# A minibinder for an XRE-family regulator

A helix-borne tyrosine, flanked by a valine-containing loop and several basic side chains, marks this site on a Rhizobium wenxiniae transcriptional regulator with an XRE-family helix-turn-helix domain. The binder has 63 residues and two helices. Every structure and binding effect here is a computer prediction, not a measurement.

Target: MPRVKTREAVESIDPSILDDLSLPDRLAIGIDRLKRDRGARAKELAEQLGVTEAYMSQVLRGMRDVKLSTLDKMAREWNVTIEELLAVTDTDLPRVAALLARRKKTKRDLPD

Starting binder: SPNLYEIADSPEDAEMIMEFDRFFKRWLRERGIDPKENSDELWERYFDEVERLAKADRRRRQQ

Here is the predicted structure of the unmutated complex.
Amino acid sequence: MPRVKTREAVESIDPSILDDLSLPDRLAIGIDRLKRDRGARAKELAEQLGVTEAYMSQVLRGMRDVKLSTLDKMAREWNVTIEELLAVTDTDLPRVAALLARRKKTKRDLPD
Amino acid sequence: SPNLYEIADSPEDAEMIMEFDRFFKRWLRERGIDPKENSDELWERYFDEVERLAKADRRRRQQ
Repeated sequence: MPRVKTREAVESIDPSILDDLSLPDRLAIGIDRLKRDRGARAKELAEQLGVTEAYMSQVLRGMRDVKLSTLDKMAREWNVTIEELLAVTDTDLPRVAALLARRKKTKRDLPD
Repeated sequence: SPNLYEIADSPEDAEMIMEFDRFFKRWLRERGIDPKENSDELWERYFDEVERLAKADRRRRQQ
């Protein structure tokens, strides 16, 4: 079962999918970008924020509507602006596609 | 986790999050997986497994 995203698949992704992102989705994508840029793991970011890996994993899946005070803390503890954290660009398209694909699989399995 | 209770939705939510973290650690131990190897990918696998089991349980209860 192919689960691996290829360079070809990434290059074919329609940027208009960015219009469907909620703020929790944008946060998840922004944190994933932060991890890649720093070579950090979610565990390390969780430690800096003072939360568990479980909490961070839920945020990374777009499952958490975080408090505004939590966004402030994220910005301070991770030394990023809130604007940078919530920005989504073309370089994020593979993660956006992965997030949306996971959501689509969940709906497919629901009985009528 | 010094900030989890302030950050979670409620004290009950914080307790559930900590329990979920403990279940993940046990899941790793049962499979002989060193939690320091690749936590990000292992969390993705764990979530996929939990969701699959939850779907199977819902289908069973509907019979």

Each step makes substitutions in the running best, initially the starting binder.

## Helix 2 and the N-terminal loop

Q: Binder Trp43 packs against target Glu53, Ala54 and Ser57 and hydrogen-bonds to Glu53. What does p.Trp43Lys do?

A: The variant is far less likely to bind, by the model, and has no reliable placement. Lysine could pair with glutamate but probably cannot replace the broad ring.

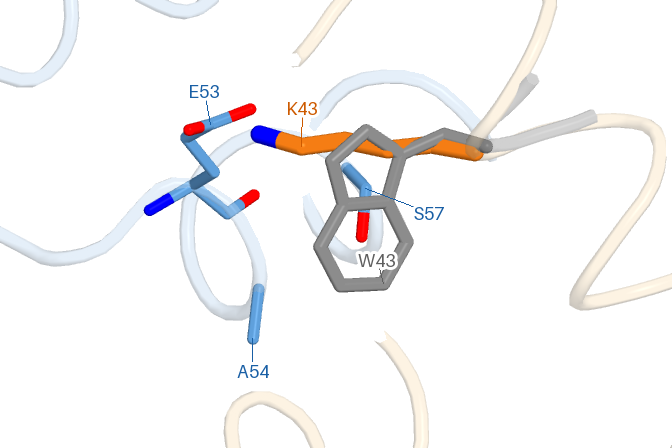
Binder p.Trp43Lys by target Glu53, Ala54 and Ser57, with the old side chain gray, the new orange and target residues blue. Throughout, dashed lines are the polar contacts of just the one model drawn; the discussion ignores those that don't recur across predictions.

Q: Ser1 touches target Val51, while Phe47 lies against target Ser57, Gln58, Arg61 and Met63. How does p.Ser1Thr with p.Phe47Met fare?

A: It is far inferior by the score, with no dependable pose. Losing the flat ring may matter, though the substitutions are not separated.

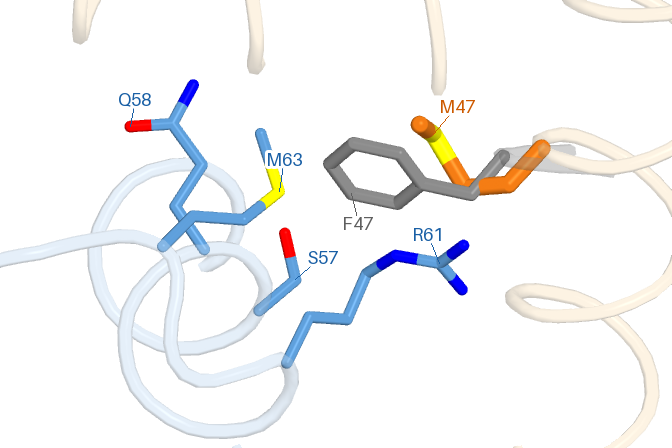
Binder p.Phe47Met beside target Ser57, Gln58, Arg61 and Met63.

Q: Ala8's backbone hydrogen-bonds to target Lys67, and Lys25 grazes target Glu53. What follows p.Ala8Glu with p.Lys25Tyr?

A: Binding becomes much less likely, by the model, and the placement is uncertain. The old contacts do not explain this.

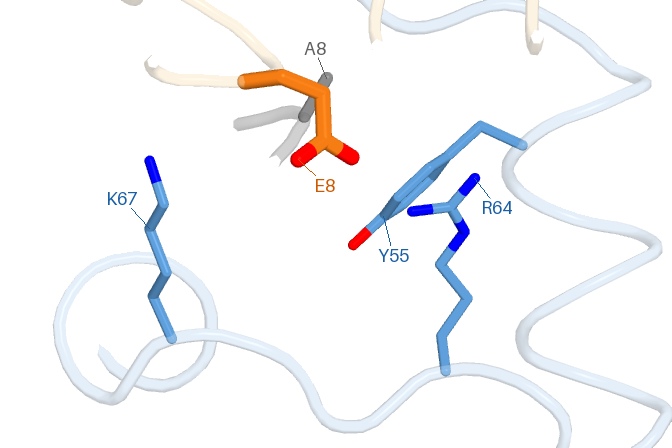
Binder p.Ala8Glu near target Tyr55, Arg64 and Lys67.

Q: What if p.Ser1Tyr, next to target Val51, accompanies p.Trp43Met, over target Glu53, Ala54 and Ser57?

A: The pair is inferior by the score. Tyr1 touches target Val51 and Thr52. Met43 still packs on Glu53 and Ser57 but lacks the hydrogen bond and the Ala54 contact, suggesting that it only partly replaces tryptophan. Binder Lys55 also loses target Asp109.

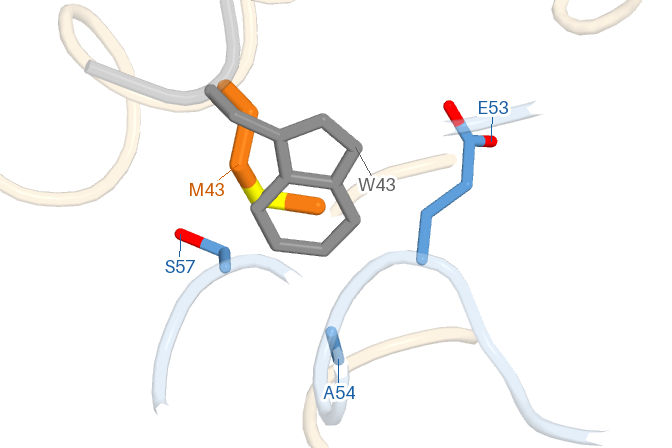
Binder p.Trp43Met with target Glu53, Ala54 and Ser57.

Q: Ala8 bonds to target Lys67 through its backbone, and Glu51 forms a salt bridge with target Arg61. How do p.Ala8Ser and p.Glu51Gln compare?

A: By the model, this design is far less likely to bind, and its position is unresolved. Glutamine lacks the charge for the bridge, but either substitution could be responsible.

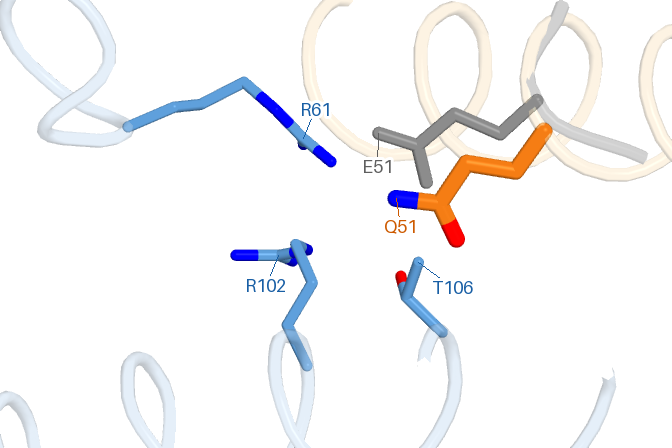
Binder p.Glu51Gln near target Arg61, Arg102 and Thr106.

Q: Asp40 pairs with target Lys35, packs on Arg41 and hydrogen-bonds to Ala42's backbone. What comes of p.Asp40Lys?

A: The result is far inferior by the score and has no trustworthy pose. Lysine probably brings repulsion to this basic pocket, and it cannot accept a hydrogen bond as aspartate does.

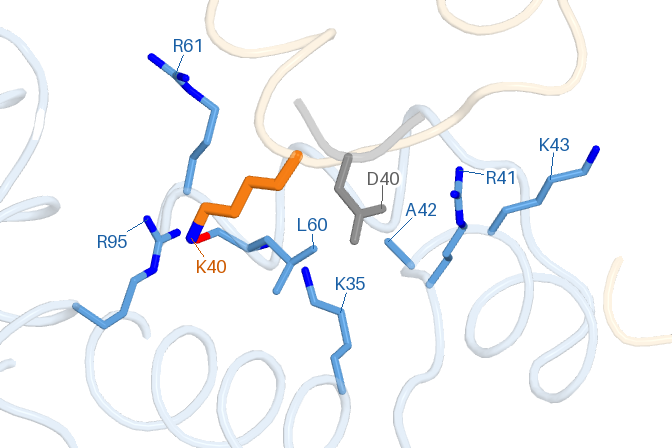
Binder p.Asp40Lys among target Lys35, Arg41, Ala42 and Lys43.

## Around the target's Val51 and Tyr55

Q: Ile17 rests on target Ala54, Tyr55 and Arg64, while Phe24 just brushes target Glu53. What happens with p.Ile17Ala and p.Phe24Tyr?

A: The model makes binding far less likely and settles on no pose. Alanine may leave a gap, although Tyr24 could contribute too.

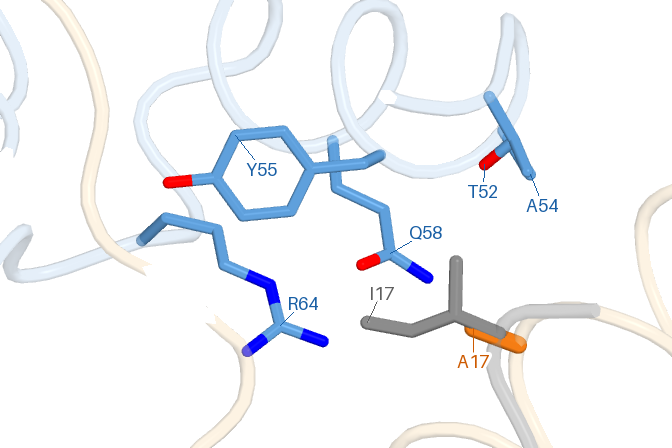
Binder p.Ile17Ala facing target Ala54, Tyr55 and Arg64.

Q: Ser1 meets target Val51, and Ala8's backbone meets target Lys67. What is the effect of p.Ser1Asn with p.Ala8Pro?

A: This variant is far inferior by the score, with no reliable placement. Proline might distort the loop, but its share is unknown.

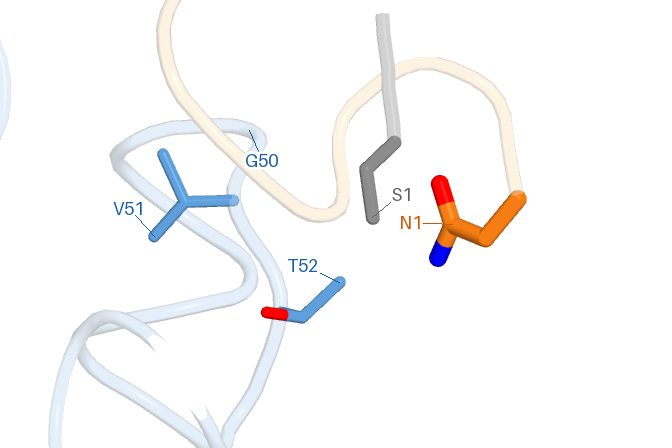
Binder p.Ser1Asn alongside target Gly50, Val51 and Thr52.

Q: Leu4 packs on target Val51 and Tyr55 and shares a backbone hydrogen bond with Gly50. Binder Lys55 packs and pairs with target Asp109. How do p.Leu4Tyr and p.Lys55Arg fare?

A: Together they make binding much less likely, by the model, leaving the pose uncertain. Arginine preserves the charge, so a poor fit of the rigid tyrosine is plausible but unproven.

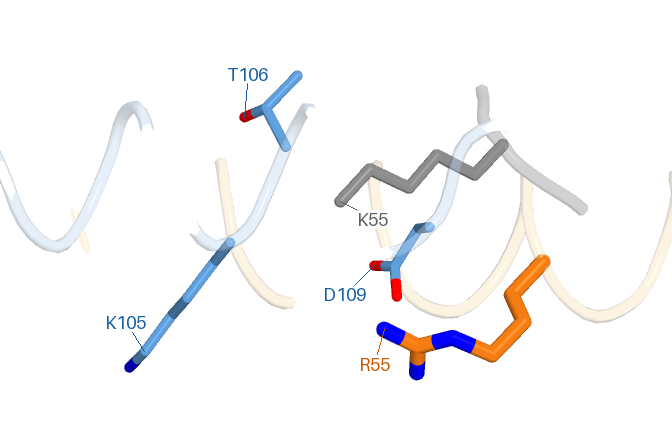
Binder p.Lys55Arg near target Lys105, Thr106 and Asp109.

Q: Leu4 and Ile7 both touch target Val51 and Tyr55, with Leu4 also bonding to Gly50 and Ile7 reaching Thr70. What do p.Leu4Met and p.Ile7Phe bring?

A: The pair is superior by the score and becomes the running best. Both keep their packing, while Met4 adds target Thr52 and Phe7 adds Lys73. Binder Pro2 now touches target Val51 and Thr52, and Asp21 bonds to Glu53's backbone. Fuller nonpolar coverage apparently outweighs the hydrogen bonds lost at binder positions 3 and 4, though neither substitution can be credited alone.

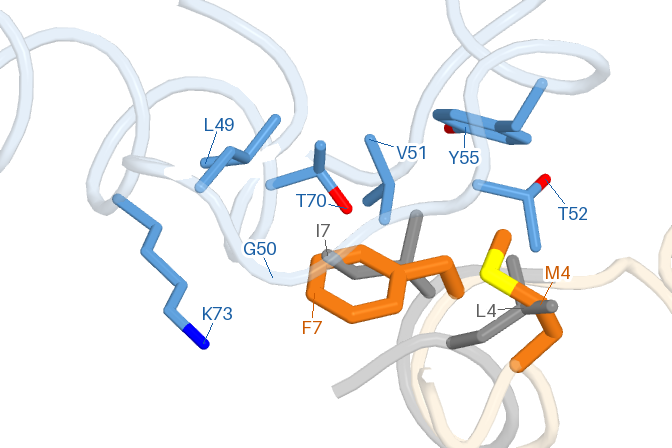
Binder p.Leu4Met and p.Ile7Phe against target Val51, Thr52, Tyr55, Thr70 and Lys73.

## The helices and their connecting loop

Q: In the running best, Phe47 packs on target Gln58, Arg61 and Met63. What does p.Phe47Leu do?

A: The design is far less likely to bind, by the model. The pose shifts, Leu47 makes no lasting contact, and binder Asp21 loses target Ala54. As methionine also hinted, hydrophobicity without a ring seems insufficient here.

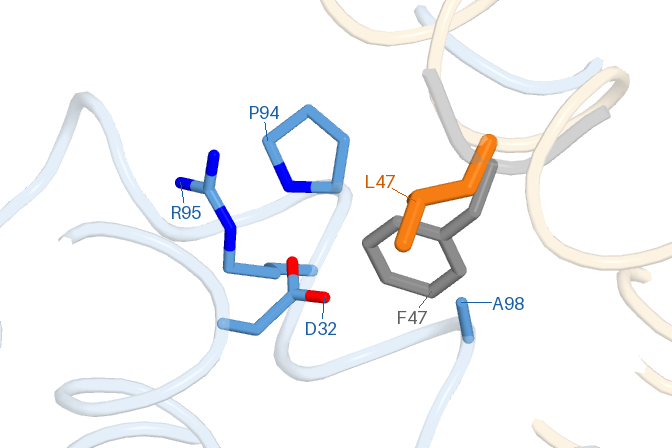
Binder p.Phe47Leu with target Asp32, Pro94, Arg95 and Ala98.

Q: Asn38 hydrogen-bonds to target Glu53 and, through its backbone, to Arg41. How does p.Asn38Arg compare?

A: It proves far inferior by the score and cannot be placed reliably. Although arginine could pair with Glu53, the loop may depend on asparagine's particular geometry.

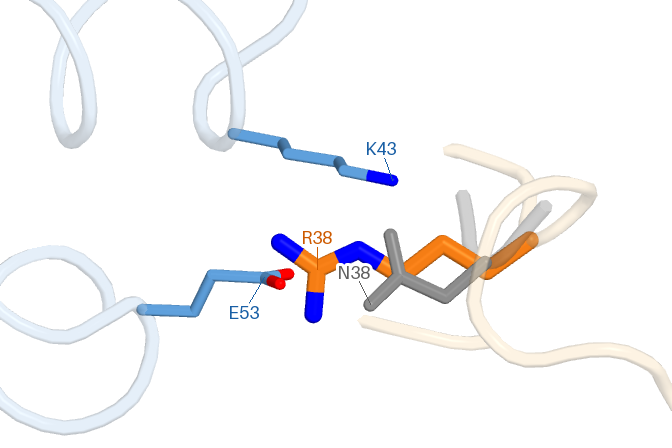
Binder p.Asn38Arg near target Lys43 and Glu53.

Q: Ile17 now contacts target Tyr55 and Arg64. What follows p.Ile17Val?

A: By the model, binding is far less likely, with no dependable pose. Valine is just one carbon smaller, so this result and the earlier alanine suggest that isoleucine's full reach matters.

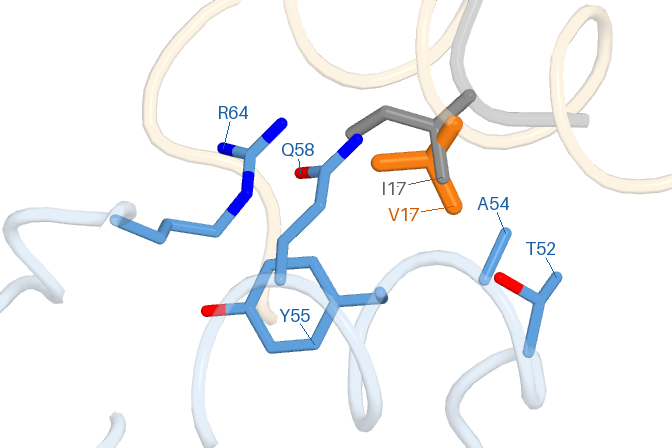
Binder p.Ile17Val beside target Ala54, Tyr55 and Arg64.

Q: Asn38 bonds to target Arg41 and Glu53, and Glu44 forms salt bridges with target Arg61 and Arg102. What about p.Asn38Thr with p.Glu44Arg?

A: The combination is far inferior by the score, its position unresolved. Arg44 would face like charges and threonine may disturb the loop, so either could be the cause.

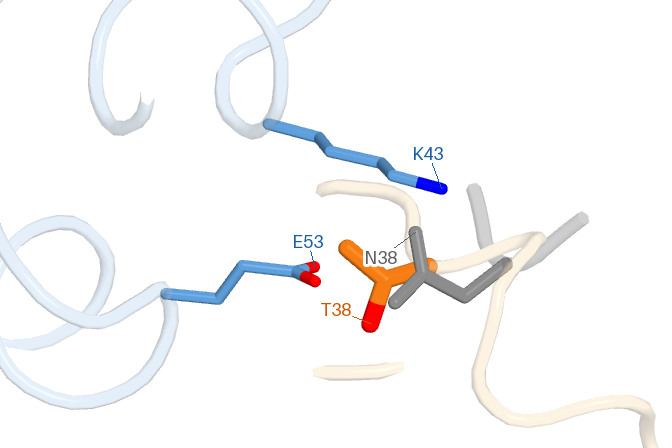
Binder p.Asn38Thr by target Lys43 and Glu53.

Q: Asp13 pairs with target Arg64, while Asn38 links to target Arg41 and Glu53. How do p.Asp13Ser and p.Asn38Ser fare?

A: The model finds binding much less likely and offers no firm pose. Ser13 cannot form a salt bridge and Ser38 may fall short of Glu53, but their effects are entangled.

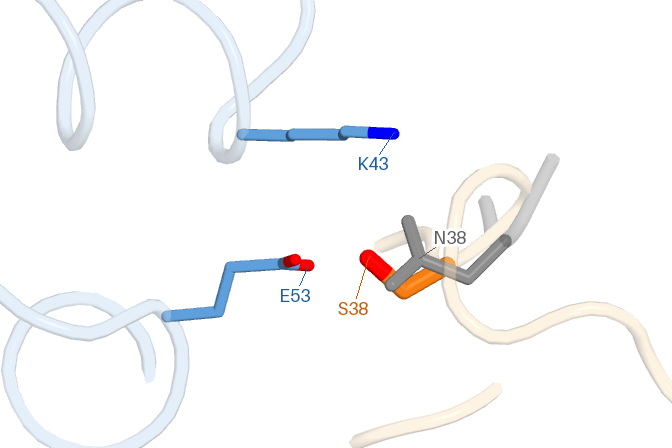
Binder p.Asn38Ser next to target Lys43 and Glu53.

Q: Pro2 lies on target Val51 and Thr52, and Glu44 pairs with target Arg61 and Arg102. What results from p.Pro2Lys with p.Glu44Arg?

A: The variant is far inferior by the score, with an uncertain placement. Its shared charge reversal with the earlier Arg44 variant suggests repulsion, though Lys2 may also hurt.

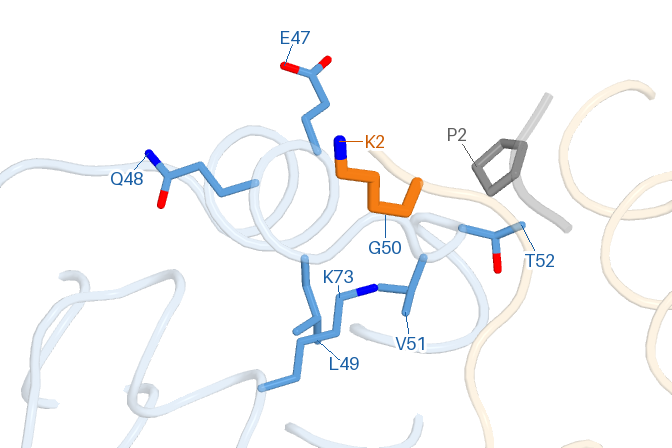
Binder p.Pro2Lys near target Gly50, Val51 and Thr52.

Q: Pro35 skims target Lys43, and Phe47 rests on target Gln58, Arg61 and Met63. What do p.Pro35Glu and p.Phe47Tyr do?

A: This design is more likely to bind, by the model, and becomes the running best. Tyr47 packs on target Ser57 and Arg61 and hydrogen-bonds to Ser57, while Glu35 sits near the like-charged target Glu53. Binder Asp48 gains a bridge to target Lys105 as Glu51 loses Arg61. A ring with a hydroxyl plausibly suits this partly polar surface, but tyrosine is not tested alone.

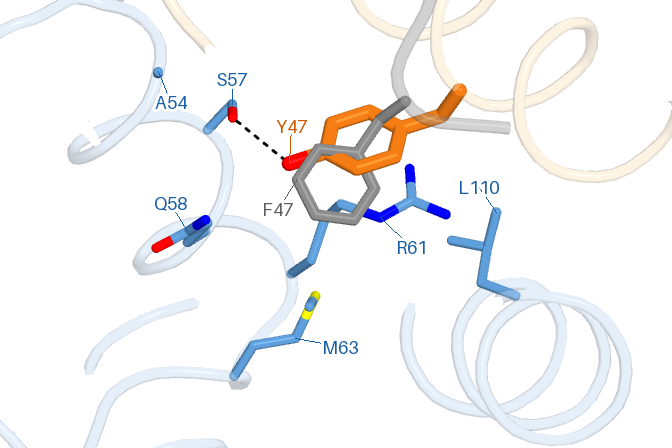
Binder p.Phe47Tyr among target Ser57, Gln58, Arg61 and Met63.

Q: Lys36 hydrogen-bonds through its backbone to target Arg41. What is the effect of p.Lys36Asp?

A: It is superior by the score and is carried forward. Asp36 keeps the backbone bond. Tyr47 moves its hydrogen bond from target Ser57 to Gln58 and packs on Gln58 and Met63, while Asp48 loses Lys105. With no new contact at position 36, the gain may reflect a better charge match near target Arg41 and Lys43.

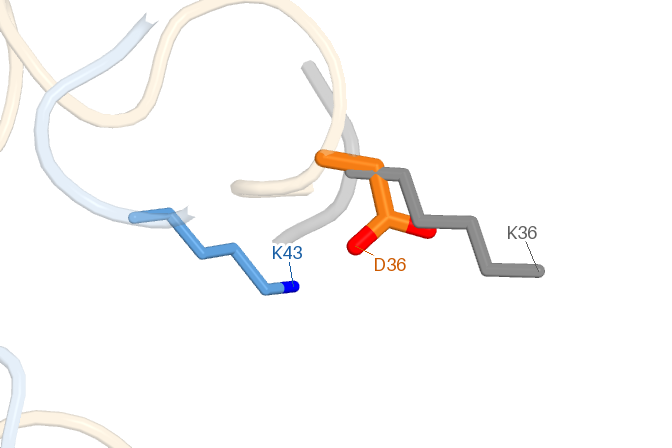
Binder p.Lys36Asp near target Lys43.

## The whole interface

The best design carries p.Leu4Met, p.Ile7Phe, p.Pro35Glu, p.Lys36Asp and p.Phe47Tyr. It is far superior to the start by the score, and its interface is predicted with confidence.

Final binder: SPNMYEFADSPEDAEMIMEFDRFFKRWLRERGIDEDENSDELWERYYDEVERLAKADRRRRQQ

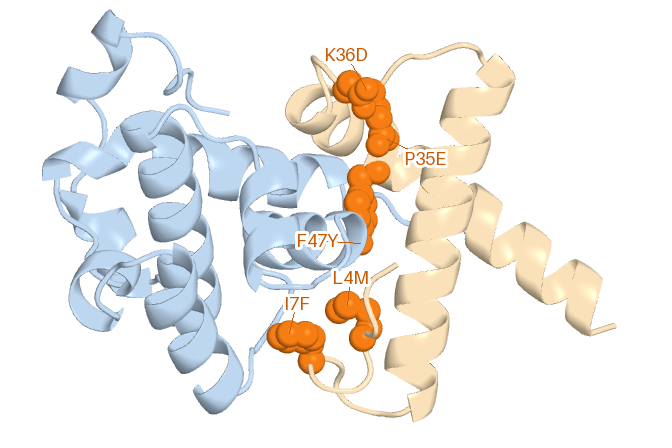
The final complex, with the target pale blue, the binder pale orange and the changed side chains as orange spheres.

The predictions favor nonpolar coverage of target Val51, Thr52 and Tyr55, supplied by binder Pro2, Met4 and Phe7, with a full-length Ile17 against Tyr55. They also favor aromatic rings on helix 2: Trp43 over target Glu53, Ala54 and Ser57, and Tyr47 against Gln58, Arg61 and Met63.

Around this core, acids suit the target's basic residues. Binder Asp40 pairs with Lys35, Asp9 and Asp13 with Arg64, Glu44 with Arg102, and Asp48 with Arg61, while Asp36 lies near Arg41. Binder Asp21 bonds to the target's backbone at Glu53 and Ala54.

The predictions discourage removing the ring at binder position 43 or 47, shortening Ile17, and placing positive charge at 40 or probably 44. Every replacement of Ala8 or Asn38 also fares poorly, although only p.Asn38Arg is tested on its own.